Mutational analysis of a minibinder against 7,8-dihydroneopterin aldolase

The surface covered by the binder consists mainly of one target helix, along with the loop that follows it, part of a neighbouring helix and the edge of a strand. It mixes small aliphatic side chains with charged ones, and belongs to 7,8-dihydroneopterin aldolase from Alteromonadaceae, an enzyme of folate biosynthesis. All structures and outcomes described here are computed, and none comes from measurement.

Target sequence: MTSPIAHSDRVLIRNLQLDVLIGVYDFERLAPQRVIFEVDLHTDCRPAGLSDNVVDAVNYAQVTDVITKISVASEYQLLEALAEDVATQVLAQFSTVSCIDITIHKPDIMPNDVKVAIAISRTRAAQY

Starting binder, a helical protein of 88 residues: GAENLSEAEKALIEAIVRRIERALEKAGPPPSEEELRRILLRFARRLKEYFTRDELEYLYEEMKEVARKFPEDVEDVMEEVYEVLFGQ

In silico complex, binder last:
Amino acid sequence: MTSPIAHSDRVLIRNLQLDVLIGVYDFERLAPQRVIFEVDLHTDCRPAGLSDNVVDAVNYAQVTDVITKISVASEYQLLEALAEDVATQVLAQFSTVSCIDITIHKPDIMPNDVKVAIAISRTRAAQY
Amino acid sequence: GAENLSEAEKALIEAIVRRIERALEKAGPPPSEEELRRILLRFARRLKEYFTRDELEYLYEEMKEVARKFPEDVEDVMEEVYEVLFGQ
Repeated sequence: MTSPIAHSDRVLIRNLQLDVLIGVYDFERLAPQRVIFEVDLHTDCRPAGLSDNVVDAVNYAQVTDVITKISVASEYQLLEALAEDVATQVLAQFSTVSCIDITIHKPDIMPNDVKVAIAISRTRAAQY
Repeated sequence: GAENLSEAEKALIEAIVRRIERALEKAGPPPSEEELRRILLRFARRLKEYFTRDELEYLYEEMKEVARKFPEDVEDVMEEVYEVLFGQ
């Protein structure tokens, strides 16, 4: 079977570093912290691969721009809330993305070089 | 201006403005003029780095509409926002 949409096809965004207001502590409310996004955009890559035409591809530069703008405009306490918001906006704006996987690293929050991240996966919700 | 933006770009900006509106509502019913200034200028300084001129023009008009919903006189605050977004 060579024609079904393969959810294993993905466009990958890695090492997207942003300064974001995030966290519950008073010092976190006063200044942005570095977060690092890793994003998998589930989409069928065959149309773009066959046409070599950018209009048939998920425009990862535009996705990156959306993630950046949402994130720098956010003041969430929790990484989960930030990730949820980003997932909602990307799925709403990029119709050929069937599922988005988001990992957000908060590398500088814990002592002793402990690294914290969250990872979520969201599939496009059915609409009426 | 807005005439140079796609519907998707406008929708993103409107979503961002709703986030600003939530921050203002959280500051209290209603925020003081000082709180309004602090919050709006914080967003303006952050956002100017990431948006094109056309996007900032639309963002500014939407921020004005949100600010008008609060009972404080916002004209001086919005002039300061304008200078942050478009100054220099």

From the binder's first helix, L12 rests on target V66, K69 and I70, I16 lies against target K69 and A73, and R19 pairs with target D85. The second helix sets F43 and L47 against target A73, and R46 and Y50 against target V72, while R42 pairs with target E75. Binder F51 and E55 both meet target K69. Each mutant is made from, and compared with, the best design so far, called the incumbent. Mutations always refer to the binder.

The mutant A15F with A23R is predicted to be very helpful. Both positions lie in the first helix, where the alanines only graze the target. F15 now lays its ring against target D85 and Q89, and R23 forms a salt bridge with target E75. Longer side chains plausibly fill space that alanine leaves open, although their separate contributions are unknown. Both mutations pass into the new incumbent.

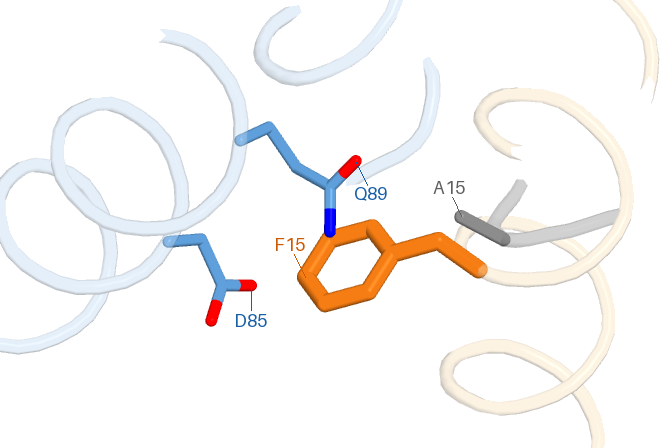
A15F beside target D85 and Q89, with the old side chain in gray, the new one in orange and target residues in blue. Only one of the repeated predictions is pictured each time, with dashes for its possible hydrogen bonds; some don't hold up in repeat predictions, and the text doesn't count them.

For F43Y with F51N, the prediction is severely harmful. Y43, in the second helix, keeps the phenylalanine's contacts with target A73 and E75, but N51, in the following loop, hardly reaches target K69. Binder I16 and L47 also lose touch with target A73. An aromatic ring can shelter the hydrocarbon stem of a lysine as a short amide cannot, which may explain the loss, though the added hydroxyl at 43 could contribute.

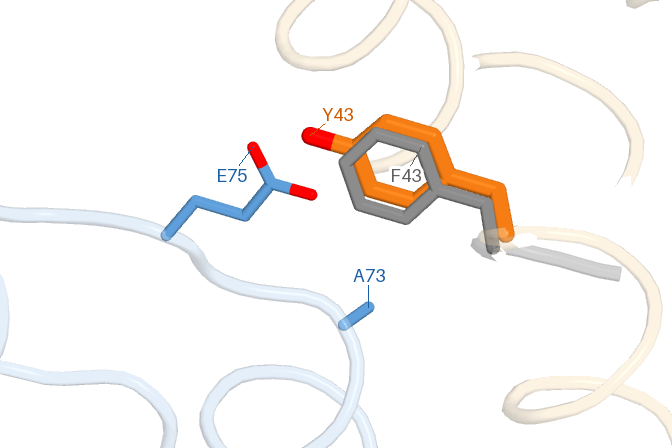
F43Y with target A73 and E75.

Combining I16D and R23A is predicted to be very harmful. The model no longer places the binder reliably, so only the former contacts can be read. Aspartate puts a charge where I16 covers target A73 and the stem of K69, and alanine cannot bridge to target E75. Burying a carboxylate is costly and seems the likelier problem, since the starting design docks with alanine at 23.

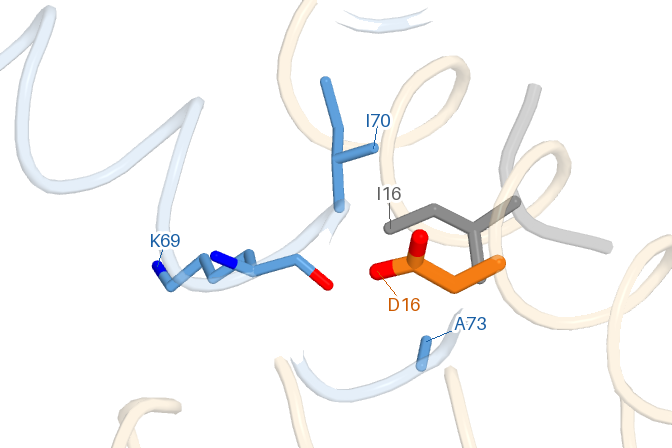
I16D with target K69, I70 and A73.

R42L together with F51R is expected to do great harm, and the binder's position is again uncertain. In the incumbent, R42 of the second helix touches target L21 and pairs with target E75, while F51 lies on target K69. Leucine gives up the ion pair, and arginine brings positive charge next to a lysine. Either could be responsible.

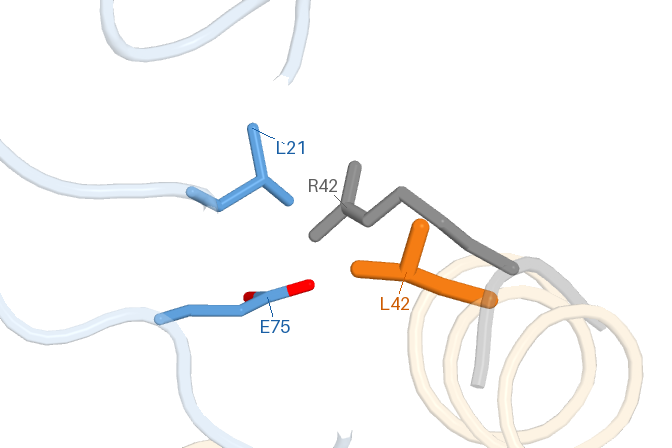
R42L with target L21 and E75, the mutant being superimposed on the earlier design's pose.

The single mutation P71R is predicted to be harmful. Neither side chain at this loop position makes a lasting contact with the target. At a distance, binder R46 trades its hydrogen bond to the target D19 backbone and its packing on V72 for backbone bonds to target V72 and S74 and a salt bridge with E75. Proline may help hold the binder's shape, but the contacts alone do not explain the decline.

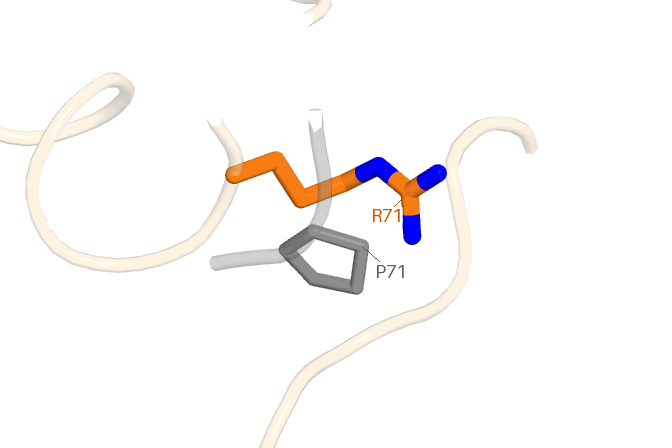
P71R, with no target residue near enough to draw.

A strongly harmful effect is predicted for I16Q with R23Y. No dependable complex emerges. Glutamine is neutral, yet still introduces a polar group where isoleucine meets target K69 and A73, and tyrosine cannot supply the charge that pairs with target E75. The result is consistent with a need for nonpolar packing at 16, without isolating it.

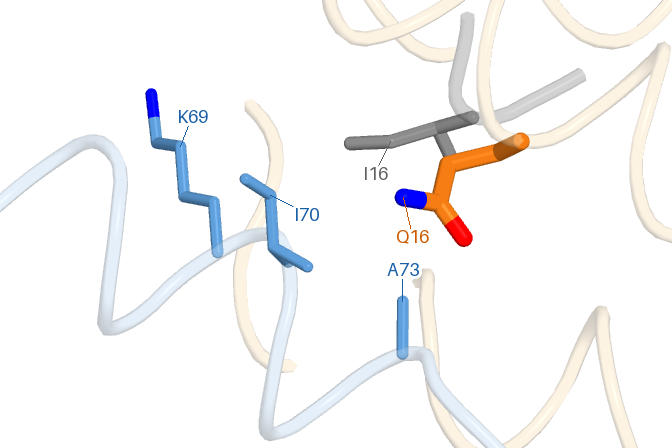
I16Q with target K69, I70 and A73.

The pair F15L and R19Y is predicted to be highly harmful. The docking becomes too uncertain to interpret. In the incumbent, F15 covers target D85 and Q89, and R19, one turn along the helix, bridges to D85 and hydrogen bonds to target Y76. Shrinking the first side chain and neutralising the second presumably leaves the aspartate with neither its cover nor its counter-charge.

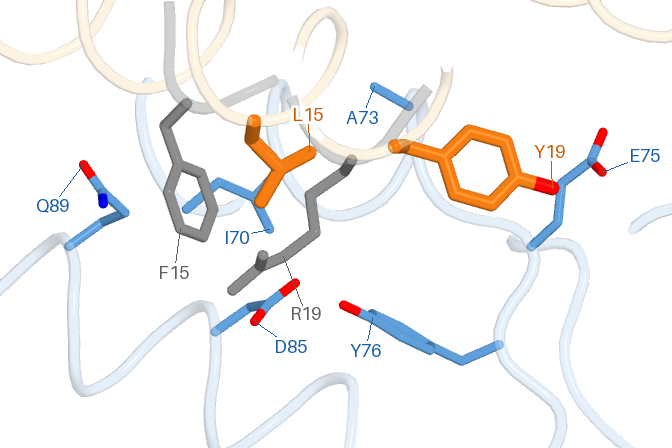
F15L and R19Y superimposed on the earlier design's pose, with target I70, A73, E75, Y76, D85 and Q89.

R22E is predicted to be harmless, with no appreciable gain. This first-helix position has no persistent target contact with either charge, which probably explains why reversal is tolerated. Binder R46 acquires a hydrogen bond to the target V72 backbone, but the incumbent stands.

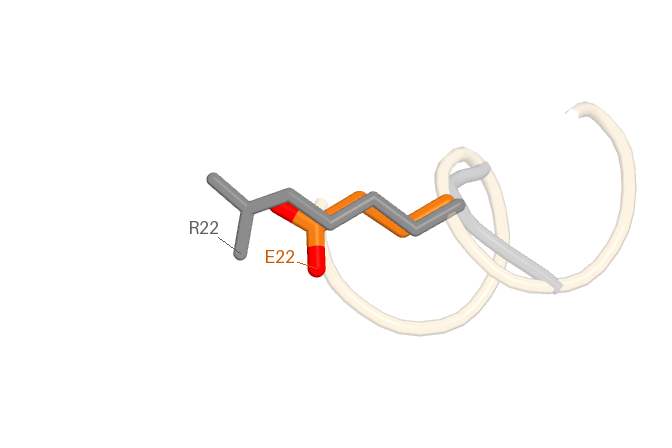
R22E, with no target residue within drawing range.

The mutant carrying F15Y and Y50A comes out harmless in prediction, roughly level with the incumbent. Y15 preserves the packing on target D85 and Q89 and adds a hydrogen bond to D85, while binder R19 gains contact with target S74 and Y76. In the second helix, A50 still touches target V72 but no longer reaches T68. Gain and loss may cancel, or both may be small. Neither mutation is kept.

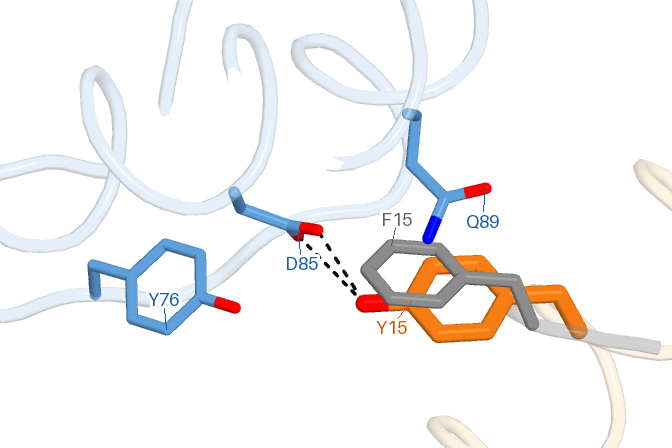
F15Y with target Y76, D85 and Q89.

I16M with R23Q is predicted to be decidedly harmful. The binder finds no well-defined placement. Methionine is hydrophobic, but more flexible than the branched isoleucine that fits against target K69 and A73, and glutamine removes the salt bridge to target E75. Shape may therefore matter at 16, although every substitution there so far has been accompanied by loss of R23.

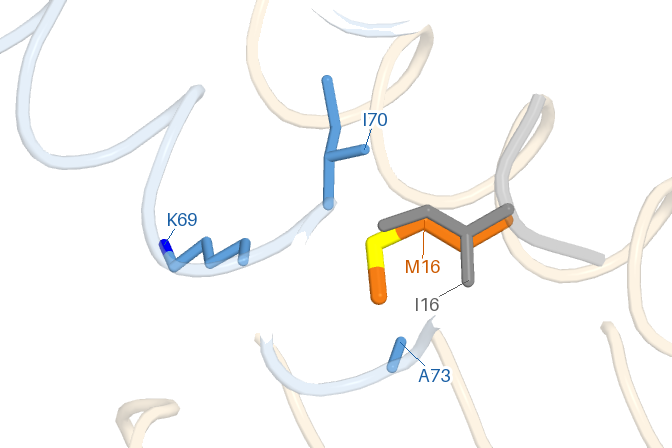
I16M with target K69, I70 and A73.

On its own, L12K is predicted to do substantial harm. Leucine sits among target V66, I70 and the stem of K69. Lysine abandons V66 and I70, and forms a salt bridge with target D65 at the price of approaching the like charge of K69. Binder R46 also stops packing on target V72. The new ion pair apparently cannot repay the lost hydrophobic contact.

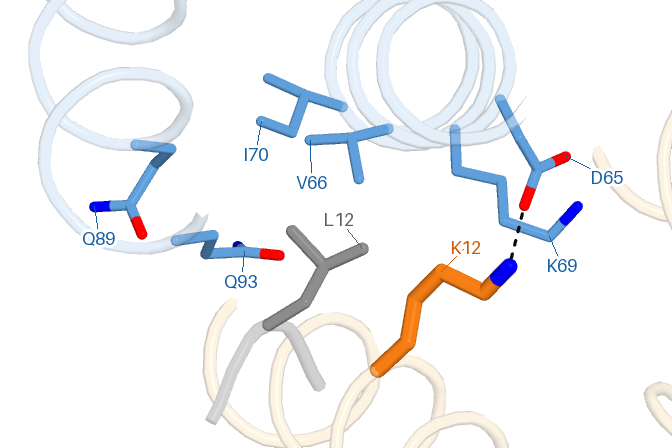
L12K with target D65, V66, K69, I70, Q89 and Q93.

Prediction marks L12S with R46A as very harmful. S12 hydrogen bonds to target D65 and K69 in place of the leucine's packing. A46 only brushes target V72, whereas arginine lies on V72 and P32 and bonds to the D19 backbone. The binder shifts, and although its R42 finds the target A73 backbone, its F15, I16 and F43 lose contact with target D85, A73 and E75, respectively. Trimming a supporting side chain from each helix probably loosens the whole arrangement.

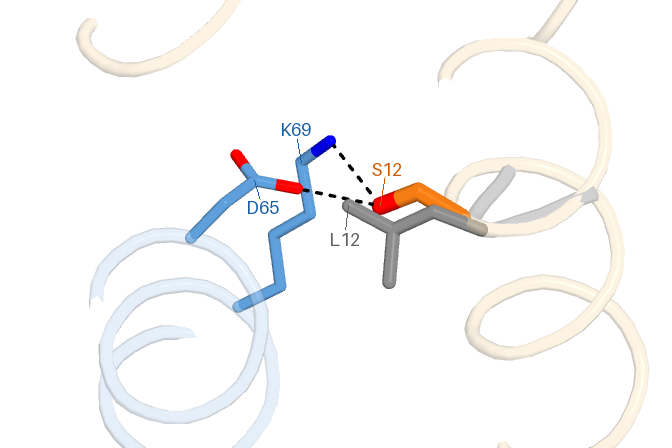
L12S with target D65 and K69, the old binder being overlaid on the new pose.

R19K with T52S is expected to be harmless and to change little. K19 retains the salt bridge to target D85 and the hydrogen bond to target Y76, losing only the packing on D85. Loop position 52 stays clear of the target. Positive charge thus appears to matter more at 19 than arginine itself. The incumbent is retained.

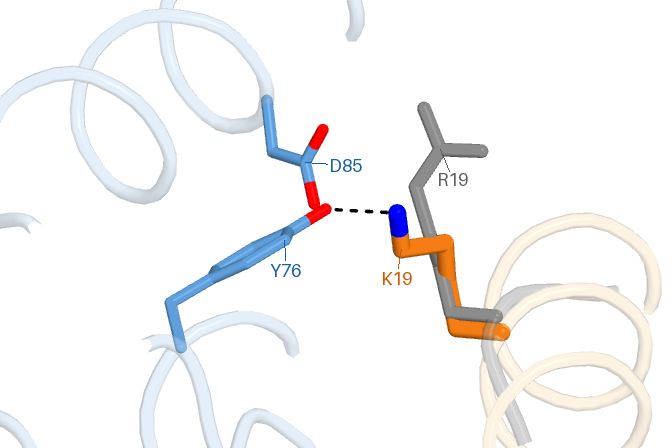
R19K with target Y76 and D85.

The combination of L47T and L85W is predicted to be helpful. T47 touches target A73 just as leucine does, and binder position 85, in the fourth helix, has no sustained target contact before or after. Binder R46 gains packing on target L21 and a hydrogen bond to the V72 backbone, while binder F43 leaves target E75. A subtle resettling of the helices is possible, but that same hydrogen bond brings no benefit in R22E, and neither mutation can be credited alone. This mutant becomes the incumbent.

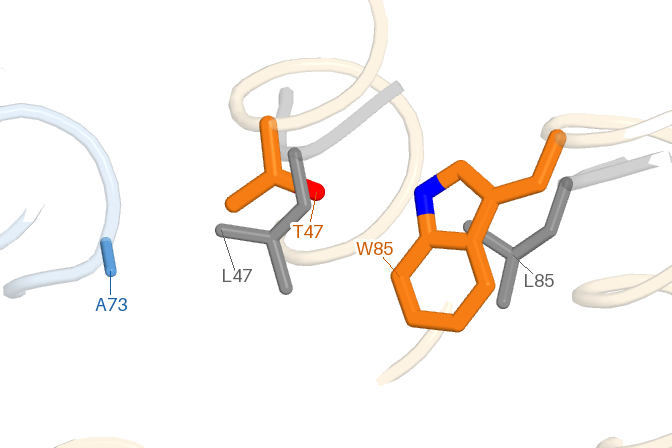
L47T and L85W, with target A73.

Pairing R19K with R23V proves harmless in the model, though no better. K19 keeps the bridge to target D85 and now leans on Y76 instead of hydrogen bonding to it. V23 packs against target E75, whose salt bridge passes to binder R42. R23 is therefore replaceable here, perhaps because another arginine takes over, which casts more suspicion on position 16 in the earlier double mutants. The mutations are not adopted.

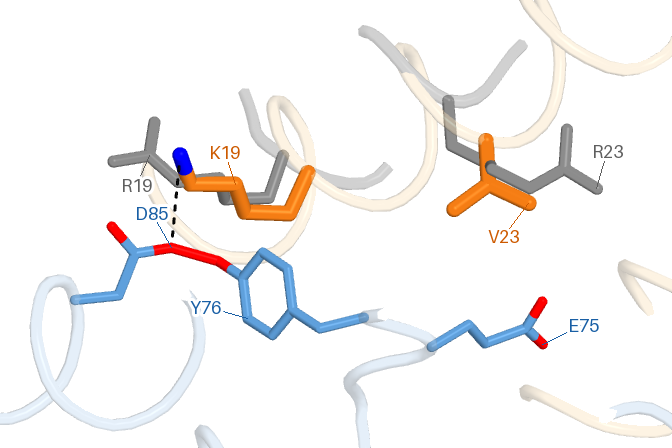
R19K and R23V with target E75, Y76 and D85.

I16R with E55D is predicted to be harmful. R16 leaves target K69, lies along I70 and A73, and reaches D85 for a salt bridge. D55, in the third helix, still pairs with target K69 and no longer crowds target D65. Binder A8, L12 and R19 gain contacts with target Q93, Q89 and Y76, respectively, but L12 loses target V66 and K69, and F15 loses Q89. Disturbed packing along the first helix seems to outweigh the added ion pair.

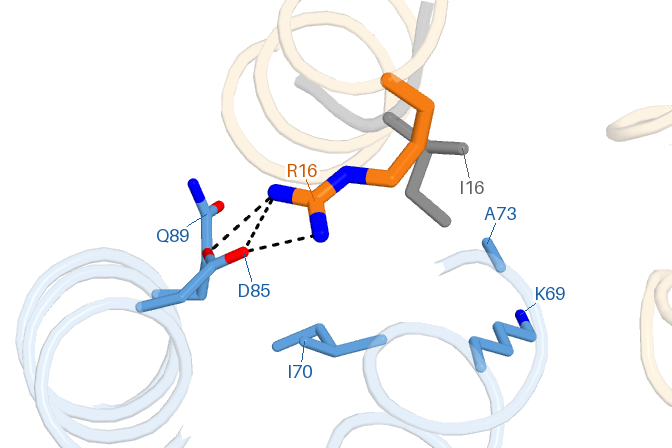
I16R with target K69, I70, A73, D85 and Q89.

For A8T, the predicted effect is harmless and essentially neutral. Near the start of the first helix, threonine packs against target Q93, which alanine only skims. Extra contact at this rim of the interface seems to count for little, and alanine stays.

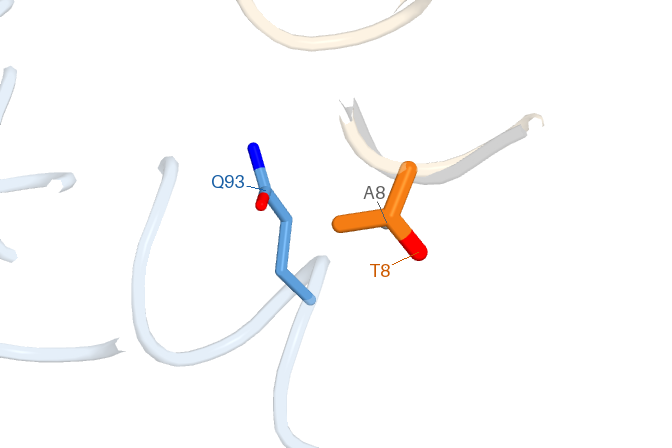
A8T with target Q93.

F51N combined with E55Q is predicted to be severely harmful. The binding geometry can no longer be trusted. The incumbent holds target K69 in two ways, with F51 against its side chain and E55 opposite its charge, and these amides give up both. Relief of the repulsion between binder E55 and target D65 evidently does not compensate.

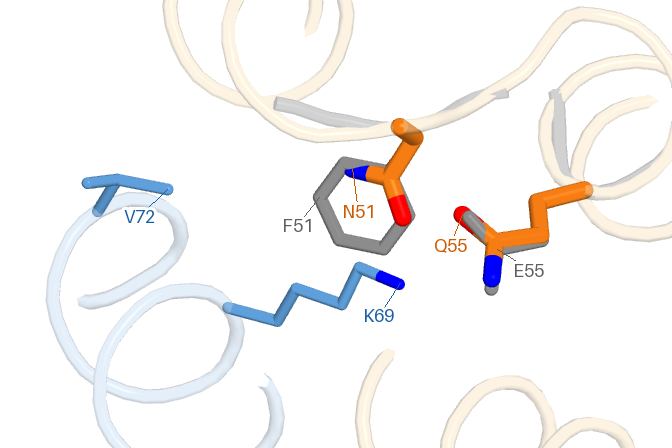
F51N and E55Q superimposed on the earlier design's pose, with target K69 and V72.

The mutation I20A is predicted to be helpful. Neither residue at this first-helix position stays in contact with the target. Binder A8 gains a backbone hydrogen bond to target Q93, and binder I16 loses target A73 while remaining on K69. The smaller side chain may let the helix settle differently, though the contacts do not establish a cause. The mutation is carried forward.

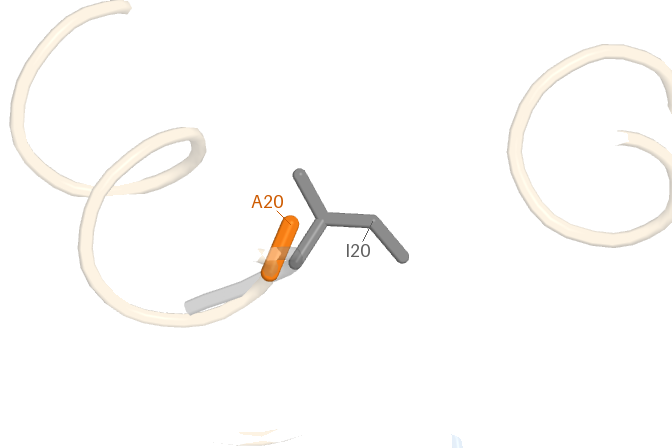
I20A, with no target residue close enough to show.

The best design overall thus carries A15F, I20A, A23R, L47T and L85W. It is predicted to be far better than the starting binder, and its interface is modelled with confidence.

Final sequence: GAENLSEAEKALIEFIVRRAERRLEKAGPPPSEEELRRILLRFARRTKEYFTRDELEYLYEEMKEVARKFPEDVEDVMEEVYEVWFGQ

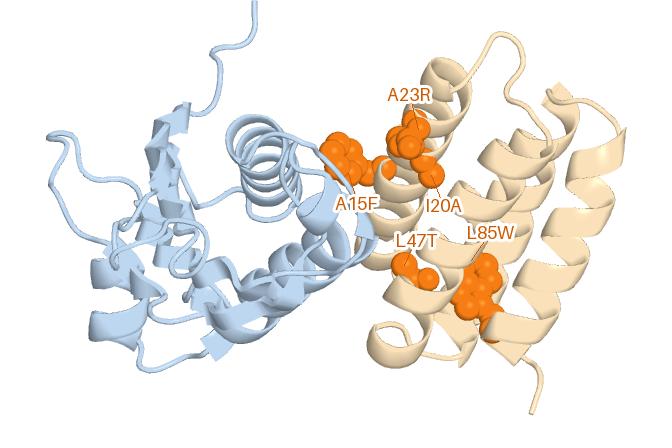
The final complex, with the target in pale blue, the binder in pale orange and side chains that differ from the start as orange spheres.

The predictions favor a binder that covers the target helix from V66 to A73 with nonpolar side chains. Leucine at binder position 12, isoleucine at 16 and phenylalanine at 51 surround the stem of target K69, with an acid at 55 facing its charge. On the neighbouring target helix, an aromatic ring at 15 and a positive side chain at 19 suit D85 and Q89. Target E75 is well served by an arginine at 23 or 42, and binder F43 and R46 hold the region around target A73 and V72, although their individual worth is not isolated. Binder positions 8, 22, 50 and 52 tolerate the changes tried. Away from the interface, the predictions favor alanine at 20, proline at 71 and tryptophan at 85 in combination with threonine at the contact position 47. They disfavor polar or charged replacements at 12, 16 and 51, and especially the exchange of hydrophobic packing for a new salt bridge.